Engineer: The target is the PCP degradation transcriptional activation protein from Pseudomonadota.

Target sequence: MKDLNLLYIFEALWRDHSTSIAAQNLGVTQSAVSSSLKRLRQTYGDRLFMLVGRRMEPTPFCVQVAPRLLESLTLIRAVESQMIEFDPGLCRKTFTLRMLDVGEVVCLPPILKKLASVAPFARINTVGGGMDETLNGLATGRIDLALGFMPTLQTDIHRLPVFSQHFVFAMRRDHPLAGEPLSLENYVACDHLLVEAGRTGNQAVERALIDAGGKDCIKMRVPHHLSGPHLLLDSDMIWTLPCALGRSLARFFPLDIQPLPLPIPAFEIDLYWHDRFHRDPQNKWLREMVSRVLKSQQSVWQ

Starting minibinder sequence: GDDDDDDAGLRALIDLLRRLLAENPADAMAAAAAYQVWDADDGDDGDVADELERVFDEVLDEYFAYARRLAQ

Folding the sequences together gives this model.
């Protein structure tokens, strides 16, 4: 068949037994239906429908072929209606998210809670890695979504802001200065724990301390966040950290979280995916679920 | 190979920081802080990583000079 649109005309004639009623129901002229029937007759070498009394009746050949023609139209409609939409309740895929340890502490617990309720058979993994490894993983599908700040301006990467962050500081709950906001002078006079990942981790915090007159106030440097609450609980050190991390840790450790008296501006954390997967129903569902969960946590982390 | 995309992400970050610093030091500072907390990878070496470190120092210098000027 050269023109698949003729299948809709065939279906209407099969249903309505009249060229005029089929035309009315299709929103076309009766002459268009008659012309289409003529083309159908040419295609199949059969009259297909003939007027018997007041009804267009199918020929025996038409009766024989109709089930397959109508089934074909059903399949075409299924594709057009996006019948292949993703069902999270039946999904057994392993989703891979890129984030570093701060993201794992802050973002994974609420994501996992939501995933367990709406996609109970799905799995979730995280991976780390640098920016270029992450961009490659997004492009190849090894990574489904990335969370963080990766300022590529390429048109092949989609970006969605999901929450804002700012710095706070933490101390043990019974610290001598706990319970009241610290002045800048008292803040810089404290012993500071600096968590420093690699060559460039937390330079903003260290520089702000130096600029505020806090020379030699850094008592300890460690490369990983995991030790932070343990070190605070056994000392009078304070630790400047992102607000979401501080709030997450304070659920489990007796910490006092205080507003930062330094002029470090708030910053945005984004969700990323590759354009290759932009119309993929699984990726679309995942990024919408993750973004909704994380946006809903913004008020909790304040 | 595709060695021309080695460190492409770090180069894009350097270019962004320089552009933001010229436009608004607070935006450059925010970008630096976001990267340092959420994305910094301690495995980076070489000339691009050295340049990124220098650009961060420049952003921090310019931002705190700008912030002191606004506080007057």
């Amino acid at each position: 068949m050269k023109d698949l649109n003729l299948l809709y005309i065939f279906e209407a004639l099969w249903r309505d037994h009249s060229t005029s009623i089929a035309a009315q129901n299709l929103g076309v002229t009766q002459s268009a239906v008659s012309s289409s029937l003529k083309r159908l007759r040419q295609t199949y070498g059969d009259r297909l429908f003939m007027l018997v009394g007041r009804r267009m009746e199918p020929t025996p050949f038409c009766v024989q072929v109709a089930p397959r023609l109508l089934e074909s139209l059903t399949l075409i409609r299924a594709v057009e209606s996006q019948m292949i939409e993703f069902d999270p309740g039946l999904c057994r895929k392993t989703f891979t998210l890129r984030m570093l340890d701060v993201g794992e502490v802050v973002c994974l617990p609420p994501i996992l809670k939501k995933l367990a309720s709406v996609a109970p058979f799905a799995r979730i993994n995280t991976v780390g890695g640098g920016m270029d490894e992450t961009l490659n993983g997004l492009a190849t599908g090894r990574i489904d979504l990335a969370l963080g700040f990766m300022p590529t301006l390429q048109t092949d990467i989609h970006r969605l802001p999901v929450f804002s962050q700012h710095f706070v500081f933490a101390m043990r709950r019974d610290h001598p200065l706990a319970g009241e906001p610290l002045s800048l002078e008292n803040y810089v006079a404290c012993d500071h724990l600096l968590v420093e990942a690699g060559r460039t981790g937390n330079q903003a915090v260290e520089r702000a301390l130096i600029d505020a007159g806090g020379k030699d106030c850094i008592k300890m440097r460690v490369p990983h966040h995991l030790s932070g609450p343990h070190l605070l609980l056994d000392s009078d050190m304070i630790w400047t950290l992102p607000c979401a991390l501080g709030r997450s840790l304070a659920r489990f450790f007796p910490l006092d979280i205080q507003p930062l008296p330094l002029p470090i501006p708030a910053f945005e954390i984004d969700l990323y995916w590759h354009d290759r997967f932009h119309r993929d129903p699984q990726n679309k569902w995942l990024r919408e679920m993750v973004s909704r969960v994380l946006k809903s946590q913004q008020s909790v982390w304040q | 190979g595709d060695d021309d995309d080695d460190d492409a992400g770090l180069r894009a970050l350097i270019d962004l920081l320089r552009r933001l610093l010229a436009e608004n030091p607070a935006d450059a500072m925010a970008a630096a802080a976001a990267y340092q907390v959420w994305d910094a990878d301690d495995g980076d070496d070489g000339d691009v990583a050295d340049e990124l470190e220098r650009v961060f120092d420049e952003v921090l210098d310019e931002y705190f000079a700008y912030a002191r000027r606004l506080a007057q």

Analyst: Every structure and change in binding discussed here is computed rather than measured.

Engineer: How would binding shift if the binder took on Asp50Trp?

Analyst: It is predicted to stay about the same. Asp50, in the binder's third helix, forms a salt bridge with target Arg199, and tryptophan lies against that arginine instead. Aromatic rings pair well with arginine, so one interaction may simply replace the other. The starting design remains the baseline.

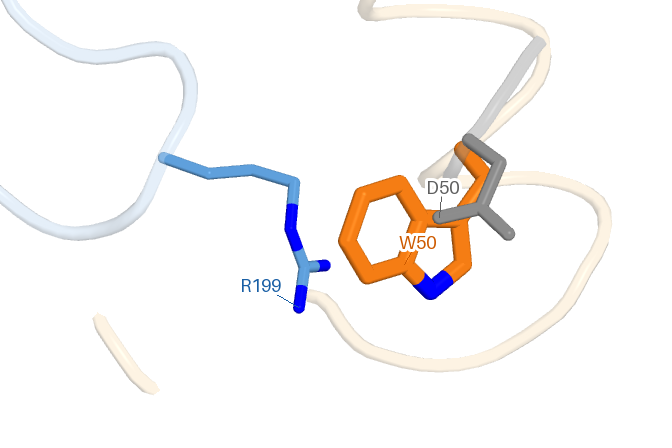
Asp50Trp beside target Arg199, with the old side chain gray, the new one orange and the target blue. Dashes in these pictures mark polar contacts in a single prediction; the text follows the consensus of the predictions, so the two can differ.

Engineer: With Ala8Arg and Asp45Ser together, is binding tightened or loosened?

Analyst: Seemingly neither, in the prediction. Position 8, in the binder's first helix, hydrogen-bonds to target Asp132 through its backbone, which arginine does just as alanine did. Binder Asp45, in a loop, only grazes target Arg199, and serine finds no lasting partner. Neither substitution is kept.

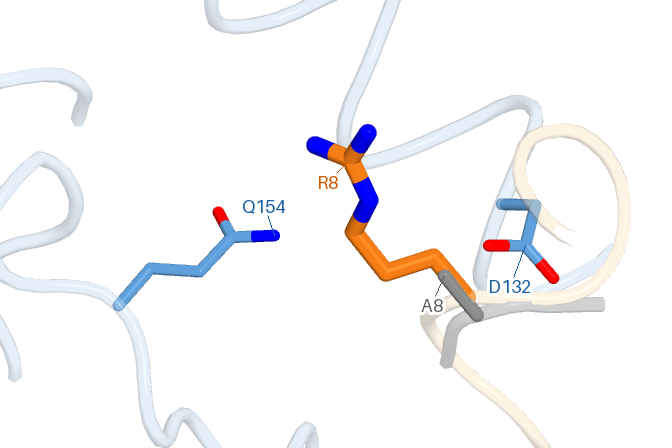
Ala8Arg with target Asp132 and Gln154.

Engineer: Say we put in Ala8Arg alone. Gain, loss, or no real change?

Analyst: No real change is expected. The backbone bond to target Asp132 persists, but the arginine forms no salt bridge with it. Being near an opposite charge does not ensure a pairing.

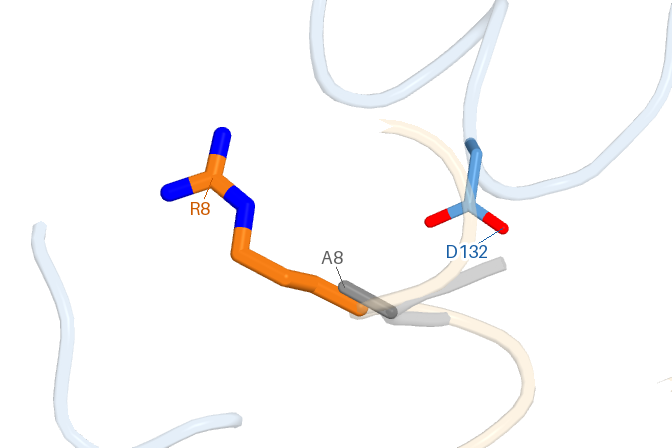
Ala8Arg with target Asp132.

Engineer: Is the binder improved by Ala8Tyr?

Analyst: It appears not; computed binding holds level. Tyrosine keeps the bond to target Asp132 and adds a contact with target Gln154. Since alanine, arginine and tyrosine fare alike, the backbone probably matters more here than the side chain. Ala8 stays.

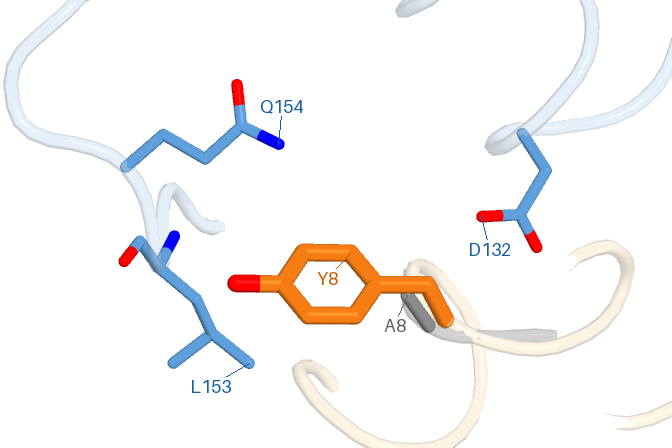
Ala8Tyr with target Asp132, Leu153 and Gln154.

Engineer: Is Gln36Leu harmful or helpful to the complex?

Analyst: Neither; it is modelled as roughly neutral. Gln36, in the binder's second helix, hydrogen-bonds to the target backbone at Thr200, Gln203 and Ala204, and to the Gln203 side chain. Leucine gives those up and rests against Thr200 and Ala204. Polar groups must shed water to bond at an interface, so their net benefit may be small here. The baseline is unchanged.

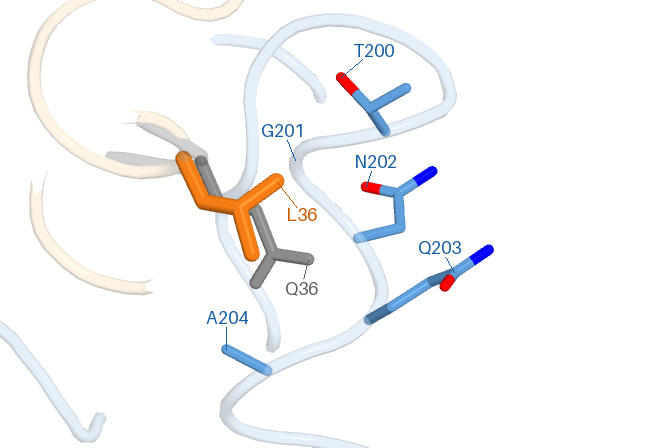
Gln36Leu with the target stretch from Thr200 to Ala204.

Engineer: How would binding shift with Ala30Ser?

Analyst: It is predicted to strengthen. Ala30, in the binder's second helix, touches target Phe267, while serine hydrogen-bonds to the backbone of target Ala266. A small hydroxyl may anchor the helix without crowding it. Elsewhere, binder Val37 reaches target Phe267, binder Trp38 reaches target Gly148, and the like charges of binder Asp7 and target Asp132 separate. This variant becomes the baseline.

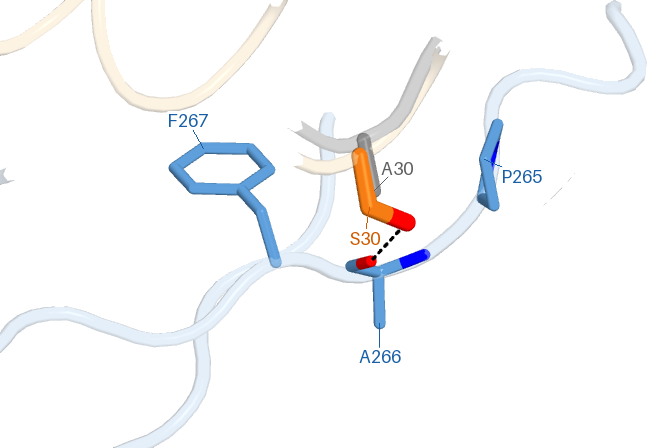
Ala30Ser with target Pro265, Ala266 and Phe267.

Engineer: With Ala26Arg and Ala33Leu, is binding tightened or loosened?

Analyst: Tightened, by the look of the prediction. Both sit in the binder's second helix. Ala33 meets only target Phe267, whereas leucine also reaches Phe167, Ile264 and Pro265, plausibly filling that hydrophobic patch better. Binder Arg26 settles against target Pro265, which alanine hardly reached. Binder Gln36 loses some hydrogen bonds along the way. The substitutions come together, so neither takes sole credit, and both join the baseline.

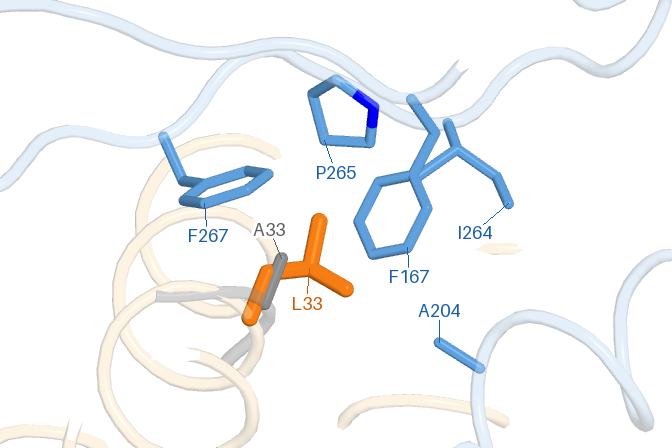
Ala33Leu with target Phe167, Ala204, Ile264, Pro265 and Phe267.

Engineer: Say we engineered in Gly9Asp. Gain, loss, or no real change?

Analyst: A predicted loss. Gly9, in the binder's first helix, bonds through its backbone to target Asp132. Aspartate adds contacts with target Met131 and Leu135 and bonds to the Asp132 backbone, but it puts a negative charge beside that acid. Binder Ala8 also loses its bond to Asp132. Repulsion and crowding are both plausible causes, and glycine stays.

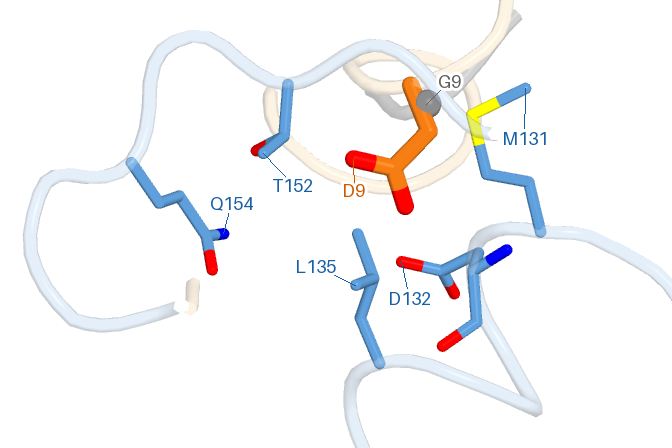
Gly9Asp with target Met131, Asp132 and Leu135.

Engineer: Is the binder improved by Asp44Glu?

Analyst: It appears not; modelled binding is much the same. Either acid in this binder loop only skims target Arg199, so the extra length finds no new partner. Binder Gln36 loses its bond to the backbone of target Thr200 at no evident cost. The baseline keeps Asp44.

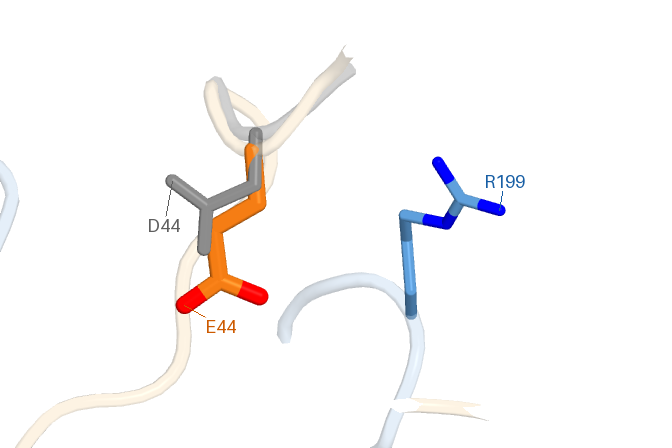
Asp44Glu with target Arg199.

Engineer: Are Ala34Phe and Gly46Tyr together harmful or helpful?

Analyst: Very harmful, according to the prediction. Ala34, in the binder's second helix, nestles against target Phe149 and Phe267. Phenylalanine extends to target Gly148 and Ile269 too, but binder Leu33 and Val37 both come away from Phe267, suggesting that the ring disturbs a close fit. Binder loop position 46 stays at the fringe of target Arg199, though losing glycine's flexibility could also matter. The blame cannot be divided, and both are dropped.

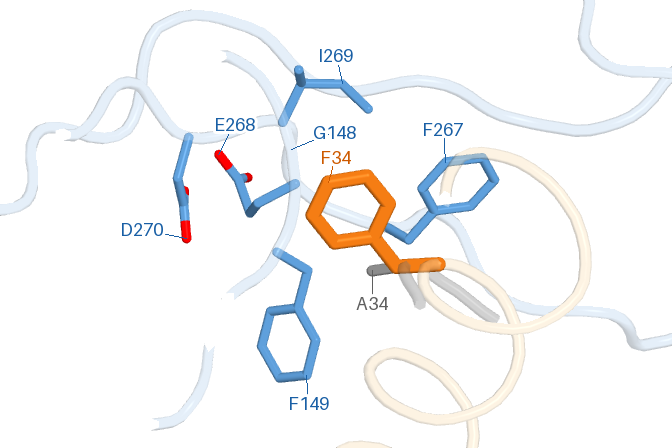
Ala34Phe with target Gly148, Phe149, Phe267 and Ile269.

Engineer: How would binding shift if the binder took on Ser30Tyr and Asp39Gln?

Analyst: It is expected to weaken sharply. Binder Tyr30 leans on target Pro265 but lacks serine's bond to the Ala266 backbone. Further along the second helix, binder Asp39 has a salt bridge with target Arg98 and a hydrogen bond to the Phe149 backbone. Glutamine has neither, though it touches target Phe149 and Met150. Either larger side chain may fit poorly so near the target backbone, and neither is carried forward.

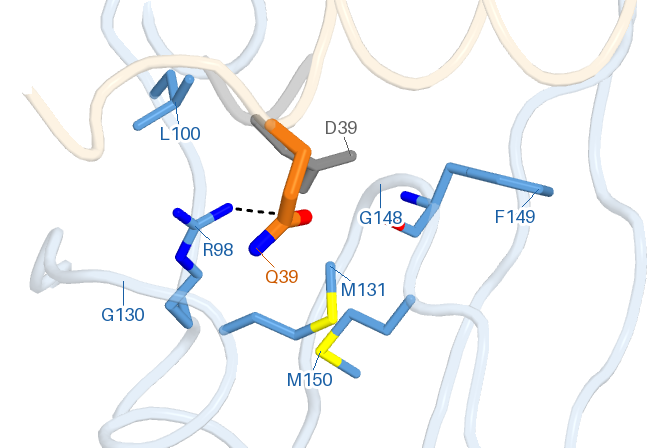
Asp39Gln with target Arg98, Gly148, Phe149 and Met150.

Engineer: With Asp42Pro, is binding tightened or loosened?

Analyst: Seemingly neither, as computed. Proline in this binder loop sits against target Gly198, which aspartate only brushes. The loop appears to tolerate a stiffer, uncharged residue without profiting from it, so the baseline stands.

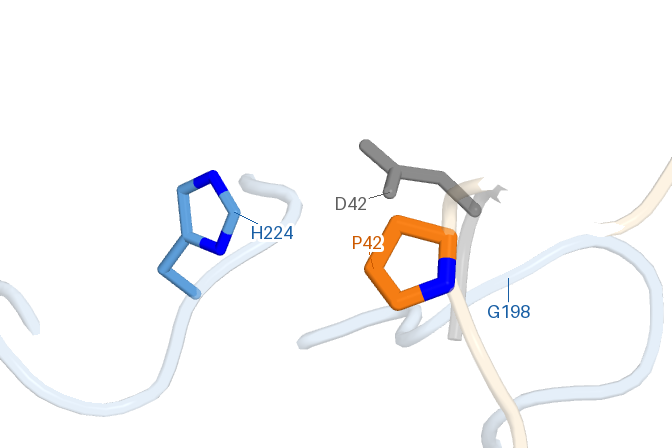
Asp42Pro with target Gly198 and His224.

Engineer: Say we introduced Asp39Trp. Gain, loss, or no real change?

Analyst: A loss in predicted binding. Tryptophan keeps the bond to the backbone of target Phe149 and, in place of the salt bridge, spreads over target Arg98, Gly130, Met131, Thr134 and Met150. Next door, however, binder Trp38 loses its hold on target Gln165, Phe267 and the Glu268 backbone. The added bulk may be unseating that neighbour. This variant is set aside.

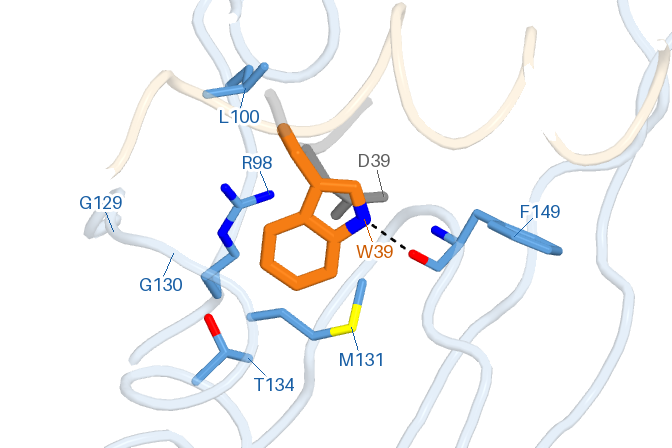
Asp39Trp with target Arg98, Gly130, Met131, Thr134 and Phe149.

Engineer: Is the binder improved by Asp7Ser?

Analyst: It appears not; expected binding hardly moves. This position in the binder's first helix makes only glancing contact with target Asp132 either way, which may be why removing the charge does so little. Asp7 remains.

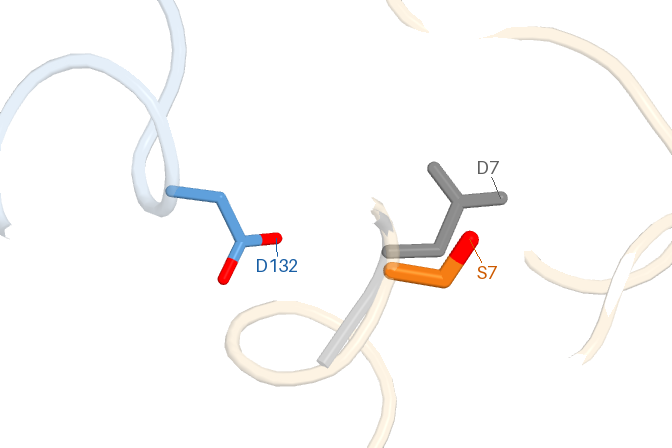
Asp7Ser with target Asp132.

Engineer: Is Leu33Val harmful or helpful to the complex?

Analyst: Neither; the prediction is roughly neutral. Valine retains target Phe167 and Phe267 but no longer reaches Ile264 or Pro265. Leucine's extra reach therefore seems dispensable, which cautions against crediting it for the earlier gain alongside Ala26Arg. The baseline keeps leucine.

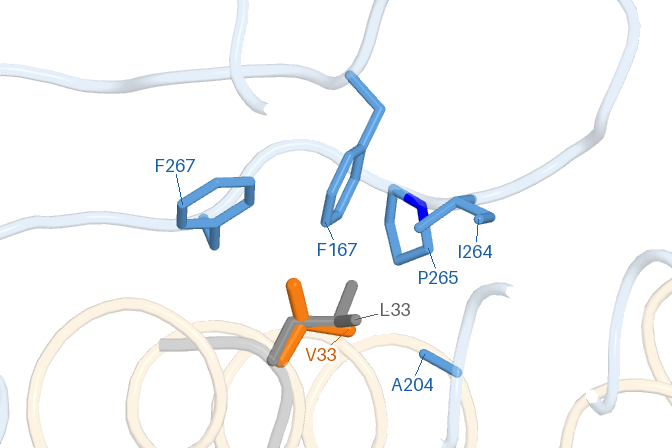
Leu33Val with target Phe167, Ile264, Pro265 and Phe267.

Engineer: How would binding shift with Tyr35Met and Gln36Leu?

Analyst: It is predicted to weaken greatly. Tyr35, in the binder's second helix, lies against target Met131, while methionine contacts target Phe149 instead. Binder Leu36 still touches target Thr200 but lacks the bond to its backbone. Gln36Leu was neutral alone, which casts suspicion on Tyr35Met, but that was on an earlier baseline, and the combination could be responsible. Neither is kept.

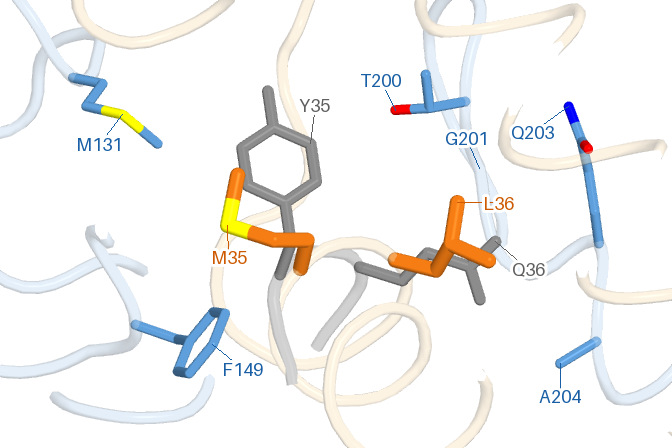
Tyr35Met and Gln36Leu with target Met131, Phe149, Thr200 and Ala204.

Engineer: With Asp39Thr, is binding tightened or loosened?

Analyst: Tightened, going by the prediction. Threonine trades the salt bridge with target Arg98 for a hydrogen bond from its own backbone, keeps the bond to the backbone of target Phe149, and touches Met150. In the first helix, binder Leu10 gains a backbone bond to target Asp132, and binder Leu13 meets target Met131 and Phe149.

Glutamine, tryptophan and threonine all lose the salt bridge, so that loss cannot explain their different outcomes. A compact side chain that preserves the Phe149 bond seems to be what suits this spot. The substitution joins the baseline.

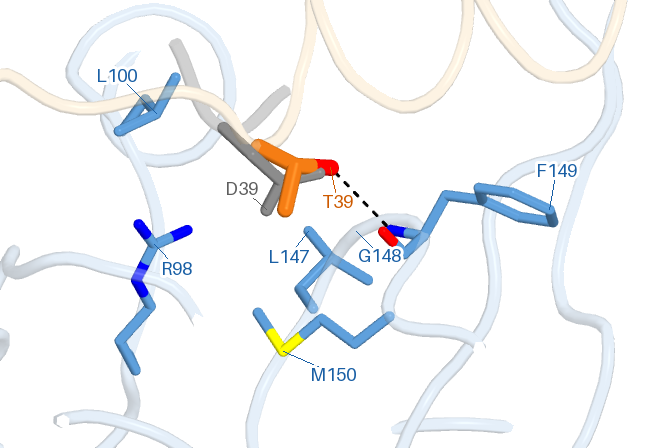
Asp39Thr with target Arg98, Gly148, Phe149 and Met150.

Engineer: Which design comes out best overall?

Analyst: The one carrying Ala26Arg, Ala30Ser, Ala33Leu and Asp39Thr. It is predicted to bind far better than the starting design, and its interface is modelled with confidence.

Final sequence: GDDDDDDAGLRALIDLLRRLLAENPRDAMSAALAYQVWTADDGDDGDVADELERVFDEVLDEYFAYARRLAQ

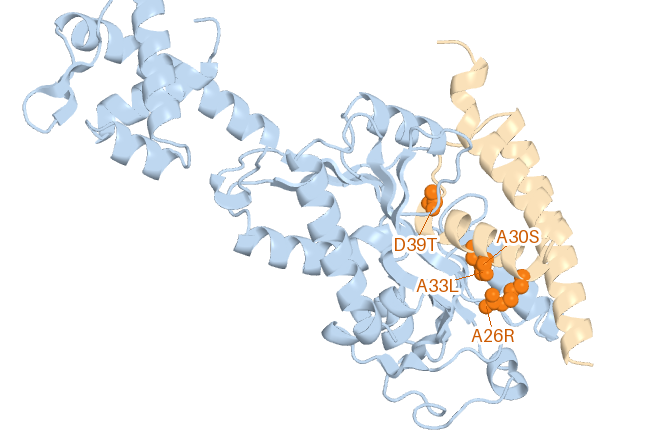
The whole final complex, with the target pale blue, the binder pale orange and the side chains that differ from the start as orange spheres.

Engineer: What does this target want from a binder?

Analyst: The predictions favor an interface built on the binder's second helix, with hydrophobic side chains flanked by small polar ones. Binder Trp38 sits among target Val102, Val106, Leu147, Phe163, Phe267 and Ile269, and binder Val37 meets target Phe167 and Phe267, although no variant tests either position. Leucine or valine serves at binder position 33, in designs that also carry Arg26. The clearest single gains come from short hydroxyl side chains at positions that bond to the target backbone: binder Ser30 to target Ala266, and binder Thr39 to target Phe149.

The other helices lend support. The first offers backbone bonds to target Asp132 and leucines to target Met131, Phe149 and Pro151. The third sets binder Tyr63 against target Pro263 and Pro265, and pairs charges with target Arg199, Arg207 and Asp211.

The predictions disfavor an acid at binder position 9 and a bulky residue at 39. With less certainty, because those substitutions came in pairs, they favor keeping binder positions 30 and 34 small and retaining Tyr35. The substitutions tried at binder positions 7, 8, 42, 44, 45 and 50 make little difference. Above all, the predictions favor side chains that fit without displacing their neighbours from target Phe267.